# Designing an antibody Fv against PasA

The target is the PasA protein from Haliea: MSSLRGQANHALYLGRILLQSWEQAQGAESLPAHLLAQAFGPAVRQHLLRAYGWFLLDLQKPAQLPAEPPACVAALPPTAPGKAQPAELTEFAQLEADGWLAPLLQEPGTETPRRSEGSLAATASGLPDRTELQSIADRLDAAFSRMGDLLDEC

The starting Fv, with VH and VL each numbered sequentially, is: VH: QVQLQQSGPELVRPGVSVKISCKGSGHTFTRSSIHWVRQSHVKSLEWIGVINPGTGIINYNQRFKGKATMTVDKSSSTAYLELARLTSEDSAIYYCSRAIDRLSYYLNYWGQGTTLTVSS VL: DIMLTQSPLSLPVSLGDQASISCRSSQGGSILSPDDDLEWYLQKPGQSPKLLIYKVSNRYSGVPDRFSGSGSGTDFILKISRVEAEDLGVYYCFQRFSIPYTFGGGTKLEIK

Predicted starting complex, target first:
């Protein structure tokens, strides 16, 4: 029943709920930071990916909706015959390769988050940390609002 | 220490292909994208494209599509730029560049450059 | 393609002078990131470009405070309040508003 934009905003909201809970848990200092990242990070990432995918579908407006939202622009269903891809999808593809979406699309690596910050090679895991995921969520929200306004004018 | 080490100079004839390497060290190779930029006396700095080694996603400058092919080898932390059907207009210094921070997109690390000379 | 027009092409100065370099974009920022993607680089002879300013006005780590960037929309300026010998070289603006990313043509800062 929800519109595609409604589904995108709902998934984003779920991701923001988890980010808020993660921040509160960090402030409470009751659990090690690396365990909080393992507990919250993957779930936040999945909600943000789903938000992004639903929004991509809303921009494209395909003739048939897939069962699950795409993970990236390249995973969108074929454009309907005689229809051009919206130019906004080109900007999203740019951000996937060289922008703030890139960390979101990186698959969780085989690297385990390091337990100690004292490691000489402070190698980042495959997952963004809370601050990175918060920044991505804020940018998705801004993009949805800006592009939503542009789409409604049509 | 973040370092980008490029392969050495190339002197080639028109019509052949060349493959330039850019080996990264001192950082996680899949953490940020790798850009390729060339610099010639005529057109100065030109952006060729960007490749994300973590996802494999690539954006080319349309002007270089069909001319340039970017790839990565994650096991050796090395990015490659292949240039096909070379002409004298492809003579330039080719740079790889990248950011450290996944949310920072500015080019704060550059390789030393690879000089390509295409002469008949 | 977004064209970046720099002026002047050559800027002769005396040490200690103020220098000002203009970069004009043929169109405004991207739909998604309108203000964040204009950068300034310095290239000294025989060296790779070096980042000075990102996001219009933010100095990169280690860049002296005599460098400042400003501007909005289509008009951007790099200023050097007191030119030193180490500042000589070619300055480039760079846009990441839209693919393809593009550089300005460069401004050579040199001793007159």
């Amino acid at each position: 029943m929800s519109s595609l934009r409604g589904q995108a905003n709902h998934a984003l909201y779920l991701g923001r709920i988890l980010l808020q809970s993660w921040e509160q848990a960090q402030g409470a200092e009751s659990l090690p930071a690396h365990l909080l990242a393992q507990a919250f990070g993957p779930a936040v990432r999945q909600h943000l990916l789903r938000a992004y995918g639903w929004f991509l579908l809303d921009l494209q407006k395909p003739a048939q909706l897939p069962a699950e939202p795409p993970a990236c622009v390249a995973a969108l269903p074929p454009t309907a015959p005689g229809k051009a891809q919206p130019a906004e999808l080109t900007e999203f593809a740019q951000l996937e390769a060289d922008g703030w979406l890139a960390p979101l699309l990186q698959e969780p690596g085989t690297e385990t988050p390091r337990r100690s910050e004292g490691s000489l090679a402070a190698t980042a895991s495959g997952l963004p940390d809370r601050t990175e995921l918060q920044s991505i969520a804020d940018r998705l929200d801004a993009a949805f609002s800006r592009m939503g306004d542009l789409l409604d004018e049509c | 220490q973040v370092q980008l080490q490029q392969s050495g100079p190339e002197l080639v004839r028109p019509g052949v292909s060349v493959k330039i390497s850019c080996k990264g060290s001192g950082h996680t190779f899949t953490r940020s994208s790798i850009h390729w930029v060339r610099q010639s006396h005529v057109k100065s700095l030109e952006w060729i494209g960007v490749i994300n080694p973590g996802t494999g996603i690539i954006n080319y400058n349309q002007r270089f599509k069909g001319k340039a092919t970017m790839t990565v080898d994650k096991s050796s932390s090395t990015a490659y730029l292949e240039l096909a059907r070379l002409t004298s207009e492809d003579s330039a210094i080719y740079y790889c560049s990248r950011a450290i921070d996944r949310l920072s997109y500015y080019l704060n690390y550059w390789g030393q450059g690879t000089t390509l000379t295409v002469s008949s | 393609d977004i064209m970046l027009t720099q002026s002047p092409l050559s800027l002769p100065v005396s040490l200690g002078d103020q220098a000002s370099i203009s970069c004009r974009s043929s169109q405004g920022g991207s739909i998604l990131s309108p203000d964040d993607d204009l950068e300034w680089y310095l290239q000294k002879p025989g060296q790779s470009p070096k980042l000075l300013i990102y996001k219009v006005s933010n100095r990169y780590s280690g860049v002296p405070d005599r460098f400042s960037g400003s501007g909005s929309g289509t008009d951007f300026i790099l200023k050097i309040s007191r030119v030193e010998a180490e500042d000589l070289g070619v300055y480039y603006c760079f846009q990441r508003f839209s693919i393809p990313y593009t550089f300005g043509g460069g401004t050579k800062l040199e001793i007159k």

All structures and binding outcomes here are computed rather than measured.

## CDR-H1, CDR-H2 and CDR-L1

The first mutant combines VH T28S, S33N and N59Y with VL I31Y. Of the two, the starting parent and this mutant, the better predicted binder is the parent. There, VH S33 hydrogen-bonds to the backbone of target A97, and VL I31 rests against target E88 and E91. Larger side chains may crowd these sites, but the mutant has no reliable pose to show it.

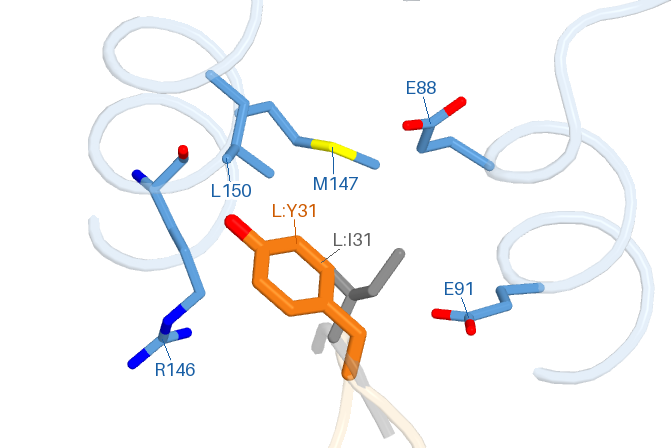
The VL I31Y site near target E88, E91 and R146, with the old side chain gray, the new one orange and target residues blue. Only one of the repeated predictions is pictured each time, with dashes for its possible hydrogen bonds; a bond that most other predictions lack is treated as absent in the text.

Introduce VH N52R and I57V, and what you get is a predicted decline in binding. In the parent's CDR-H2, N52 only grazes the target, while I57 lies against target E96 and A97. The mutant cannot be placed with confidence, so the cause stays open.

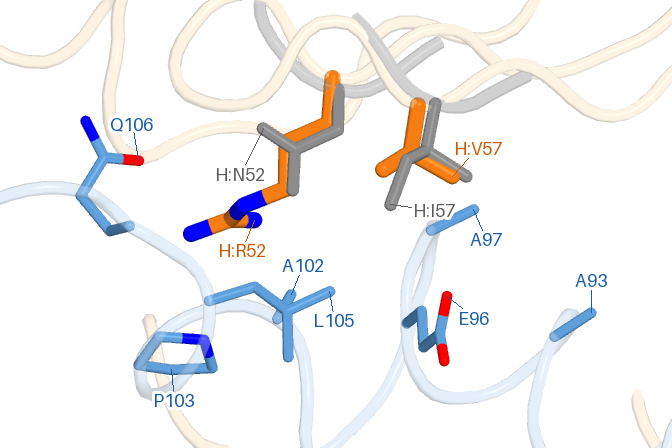
VH N52R and I57V beside target E96, A97 and A102.

The computed binding call for VH R31S with VL S30I is a loss. Serine cannot replace the salt bridge from VH R31 to target E132, and isoleucine adds bulk where VL S30 skims target E91 and R146. Without a dependable pose, neither swap can be singled out.

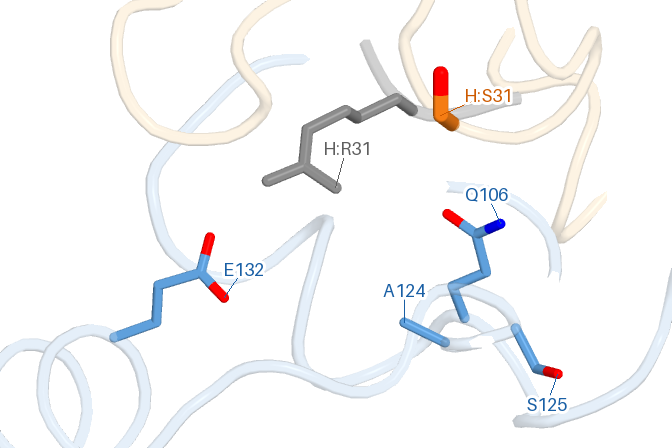
VH R31S near target S125 and E132.

Relative to the parent, the mutant with VH I57V and D101N and VL I31V is predicted to bind worse. Each valine trims a methyl group from a side chain that touches the target, whereas VH D101 has no lasting contact to lose. The new contacts are unresolved.

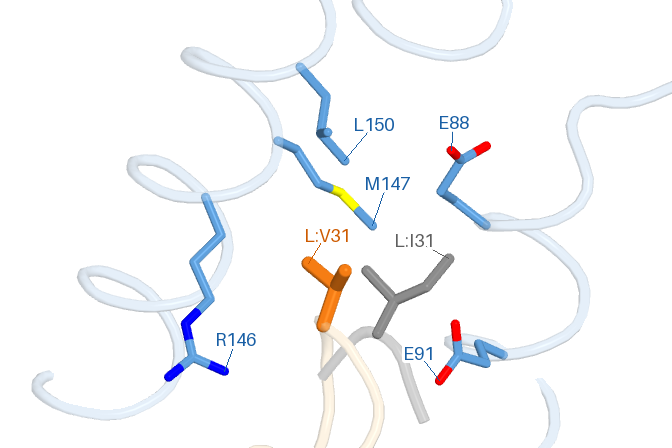
VL I31V near target E88, E91 and R146.

Computed scoring of VL I31V, F97W and S98D places the mutant below the parent, so the starting design stays. VL F97 and S98 only brush target Q94. Extra bulk or negative charge may be unwelcome on this acidic stretch, though the pose is too uncertain to tell.

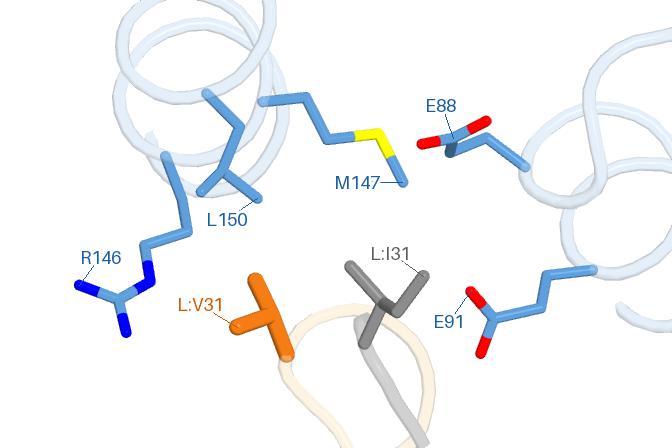
VL I31V with target E91, R146 and M147.

## The light-chain loops and their heavy-chain partners

If VH R31G and VL I31P, I99A and Y101R were made, predicted binding would be improved. All four swaps pass into the new parent. VL P31 gives up isoleucine's contacts with target E88 and E91, keeps the backbone hydrogen bond to target R146, and settles against R146 and M147. Its rigid ring may steady CDR-L1.

In CDR-L3, the smaller A99 fits against target T90, E91 and Q94. VL R101 forms a salt bridge with target D98, where tyrosine offered a neutral hydrogen bond. VH G31 loses the salt bridge to target E132, which thus appears dispensable here. No single swap can claim the gain.

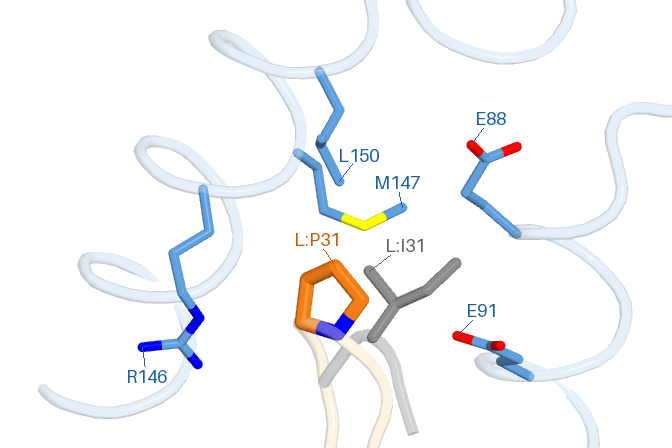
VL I31P among target E91, R146 and M147.

Between the parent and a mutant carrying VH S33A and L103Y and VL A99L, the better predicted binder is the parent, by a wide margin. Alanine lacks the hydroxyl with which VH S33 can hydrogen-bond to target A97 and D98. The other swaps enlarge side chains already touching target E132 and Q94. Crowding is plausible, but no trustworthy pose emerges.

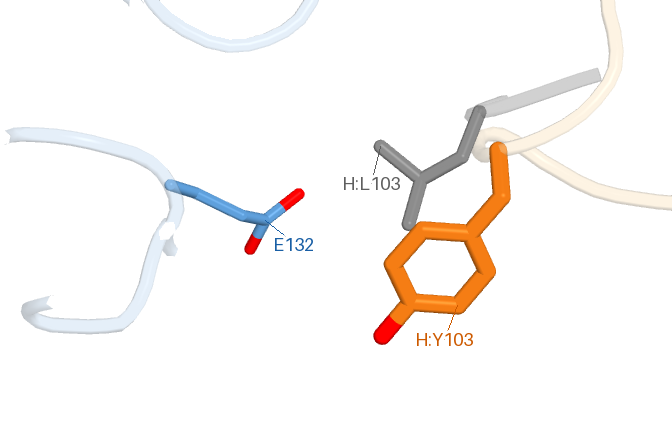
VH L103Y, overlaid on the parent's pose, beside target E132.

Introduce VL L32F and A99G, and the model gives essentially no shift in binding, so the parent is kept. VL L32 nestles among target E91, F92, L95, A143 and M147, a largely nonpolar patch suited to leucine. Phenylalanine retains only F92 of these and adds target E88. Meanwhile, VL G99 makes backbone hydrogen bonds to target E91 and Q94, perhaps offsetting the lost packing.

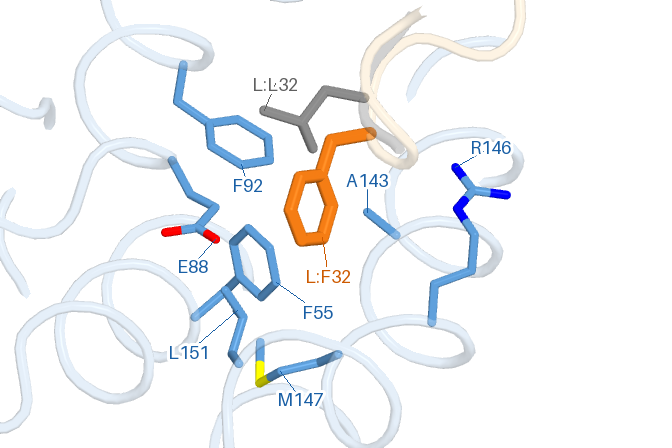
VL L32F near target E88, F92 and M147.

The predicted binding call for VH I57V with VL P31V and R101Y is a large loss. The swaps shorten a side chain touching target L105, remove the proline ring from beside target R146 and M147, and cancel VL R101's salt bridge to target D98. What replaces these contacts is unclear, although every mutant with valine at VL 31 has fallen short.

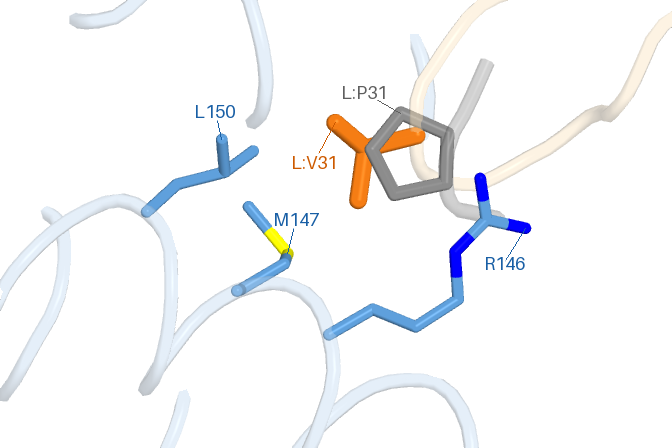
VL P31V beside target R146, M147 and L150.

## Around the target helix from E91 to A97

Relative to the parent, VH I57V with VL A99P is expected to bind worse. VH V57 keeps target A97 but loses E96 and L105. VL P99 keeps target E91 but loses T90 and Q94. Packing thins at both sites, and VL K55 now lies near the like-charged target R139, any of which could contribute.

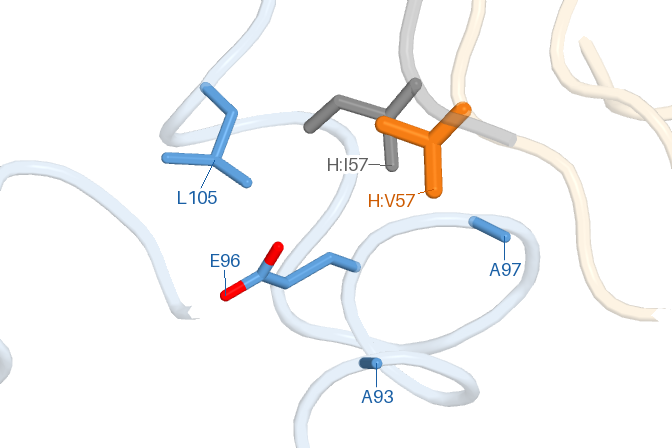
VH I57V near target E96, A97 and L105.

Computed scoring of VH S33P with VL P34R, R96K and S98V places the mutant about level with the parent, which stays. VH P33 still touches target D98 but forfeits serine's hydrogen bonds. VL R34 gains packing against target R146 at the price of like charges meeting. VL V98 loses a backbone hydrogen bond to target Q94, while VL 96 remains peripheral. New contacts, such as VH Y105 against target W100, may compensate.

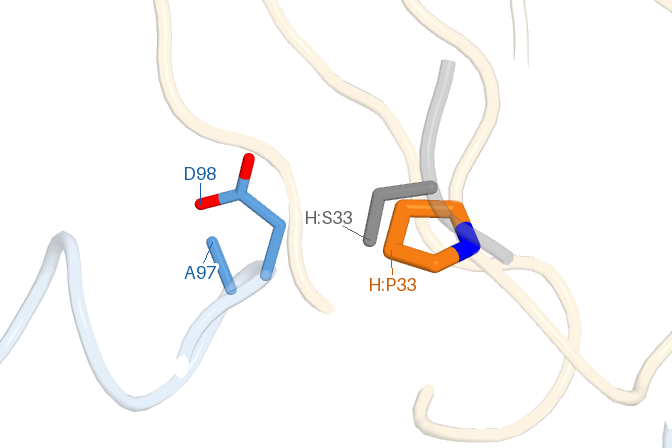
VH S33P beside target A97 and D98.

If VH G54T and I57D and VL S98N were made, predicted binding would be severely compromised, and the parent is retained. Aspartate puts a negative charge where VH I57 lies against target E96, A97 and L105, so repulsion from E96 is a reasonable suspect. Threonine may also strain the CDR-H2 turn, and VL S98N alters a residue bonded to target Q94. The modelled complex is too uncertain to separate these effects.

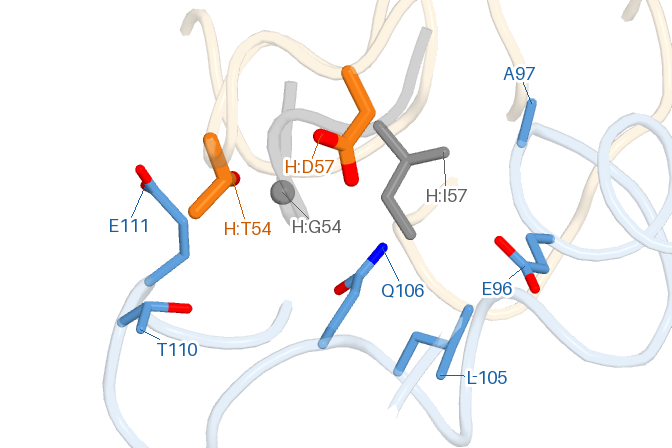
VH I57D and G54T near target E96, L105 and Q106.

## CDR-H3 and the neighboring loops

Given the parent and the VH I57V and L107D mutant, the better predicted binder is the mutant, and both swaps are carried forward. VH V57 holds target E96 and A97 but lets go of L105. VH 107 goes from no stable contact to merely brushing target L120.

The larger changes lie elsewhere in CDR-H3: VH R102 hydrogen-bonds to the backbone of target T123, VH L103 reaches target T131, and VH Y105 meets target L120. Since I57V also appears in several unsuccessful mutants, L107D may help by repositioning the loop, but it is never tested alone.

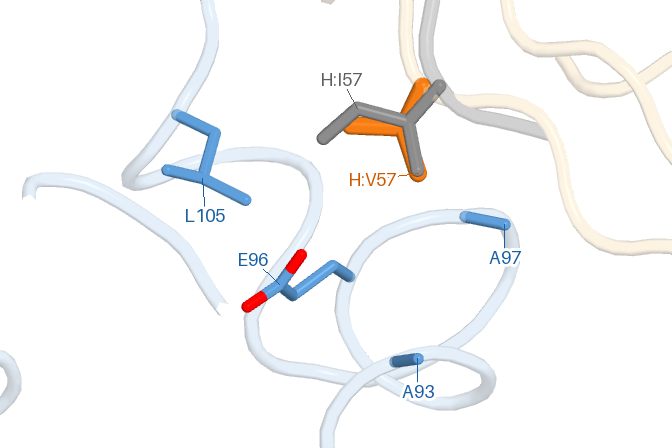
VH I57V with target A93, E96, A97 and L105.

Introduce VH S32L and L103Q, and the result is a predicted decline in binding. VH 32 makes no lasting contact either way. VH L103 lies against target T131, E132 and S135, which glutamine only grazes, and VH R102 loses its bond to target T123. Although these residues are polar, their carbon atoms seem to suit leucine better.

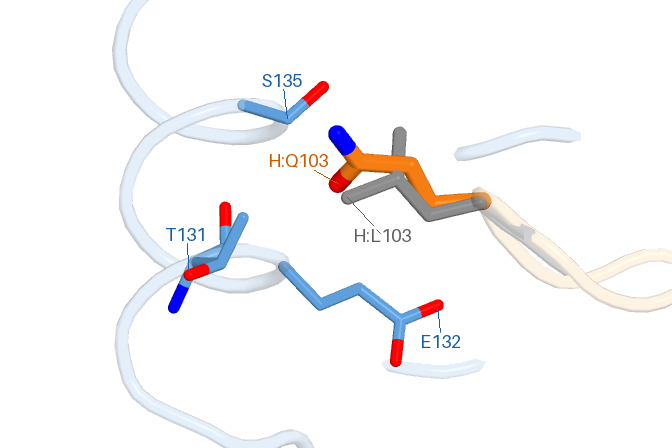
VH L103Q beside target T131, E132 and S135.

The computed binding call for VH T28S and N52R with VL R101Y is a gain, and this mutant becomes the parent. VH S28 picks up a contact with target S125. VH R52 trades asparagine's hydrogen bond to the backbone of target A97 for packing against A102, while VH S33 bonds to target A97 and D98. VL Y101 gives up the salt bridge but hydrogen-bonds to, and rests on, both target Q94 and D98. Each swap appeared earlier in a losing combination, so its value probably depends on its neighbors.

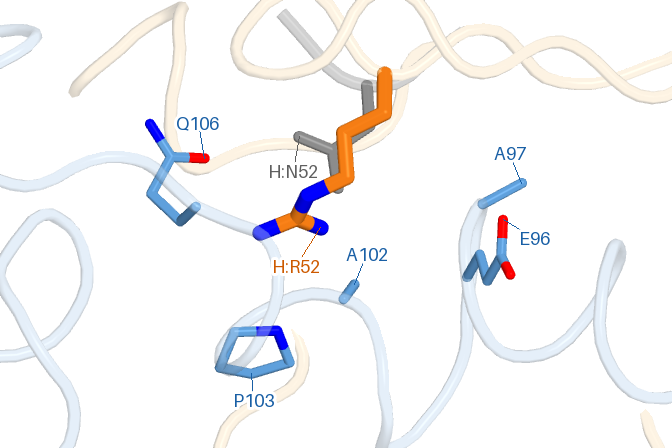
VH N52R near target A97, A102 and P103.

Relative to the parent, VH G54N, V57I, R102G and Y105E together are predicted to bind worse and are not kept. VH N54 adds hydrogen bonds to target E107 and T110, and VH I57 touches the same residues as valine. However, VH G102 loses arginine's salt bridge to target E132, its packing on P103 and its bonds to the backbone of A124 and G126. VH E105 abandons the tyrosine's nonpolar partners, target L120 and A124. These CDR-H3 losses likely outweigh the new bonds.

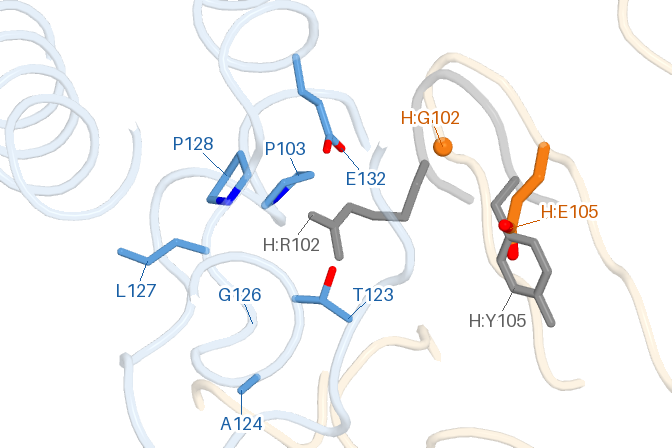
VH R102G and Y105E near target P103, A124, G126 and E132.

## The interface as a whole

The best design carries VH T28S, R31G, N52R, I57V and L107D with VL I31P and I99A, and VL 101 is back to tyrosine. It is predicted to bind far better than the start, with moderate confidence in the interface.

Its sequence is: VH: QVQLQQSGPELVRPGVSVKISCKGSGHSFTGSSIHWVRQSHVKSLEWIGVIRPGTGVINYNQRFKGKATMTVDKSSSTAYLELARLTSEDSAIYYCSRAIDRLSYYDNYWGQGTTLTVSS VL: DIMLTQSPLSLPVSLGDQASISCRSSQGGSPLSPDDDLEWYLQKPGQSPKLLIYKVSNRYSGVPDRFSGSGSGTDFILKISRVEAEDLGVYYCFQRFSAPYTFGGGTKLEIK

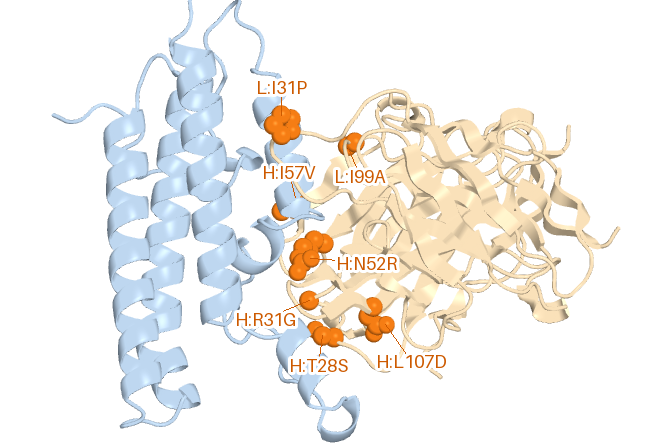
The whole final complex, with the target pale blue, the binder pale orange and side chains that differ from the start as orange spheres.

The predictions favor hydrogen-bond donors and positive charge around target D98, supplied by VH S33 and H35 and VL R96 and Y101. In CDR-H3 they favor arginine at 102 for target E132 and the nearby backbone, leucine at 103 against target T131 and S135, and tyrosine at 105 over target L120 and A124. In the light chain, they favor proline at 31 beside target R146, leucine or phenylalanine at 32 by target F92, and a small residue at 99 near target Q94. VH 57 suits valine or isoleucine against target E96 and A97.

They argue against negative charge at VH 57, valine at VL 31, glutamine at VH 103, and removing the long side chains at VH 102 and 105. Because every mutant combines swaps, these preferences are inferences that may shift with the surrounding sequence.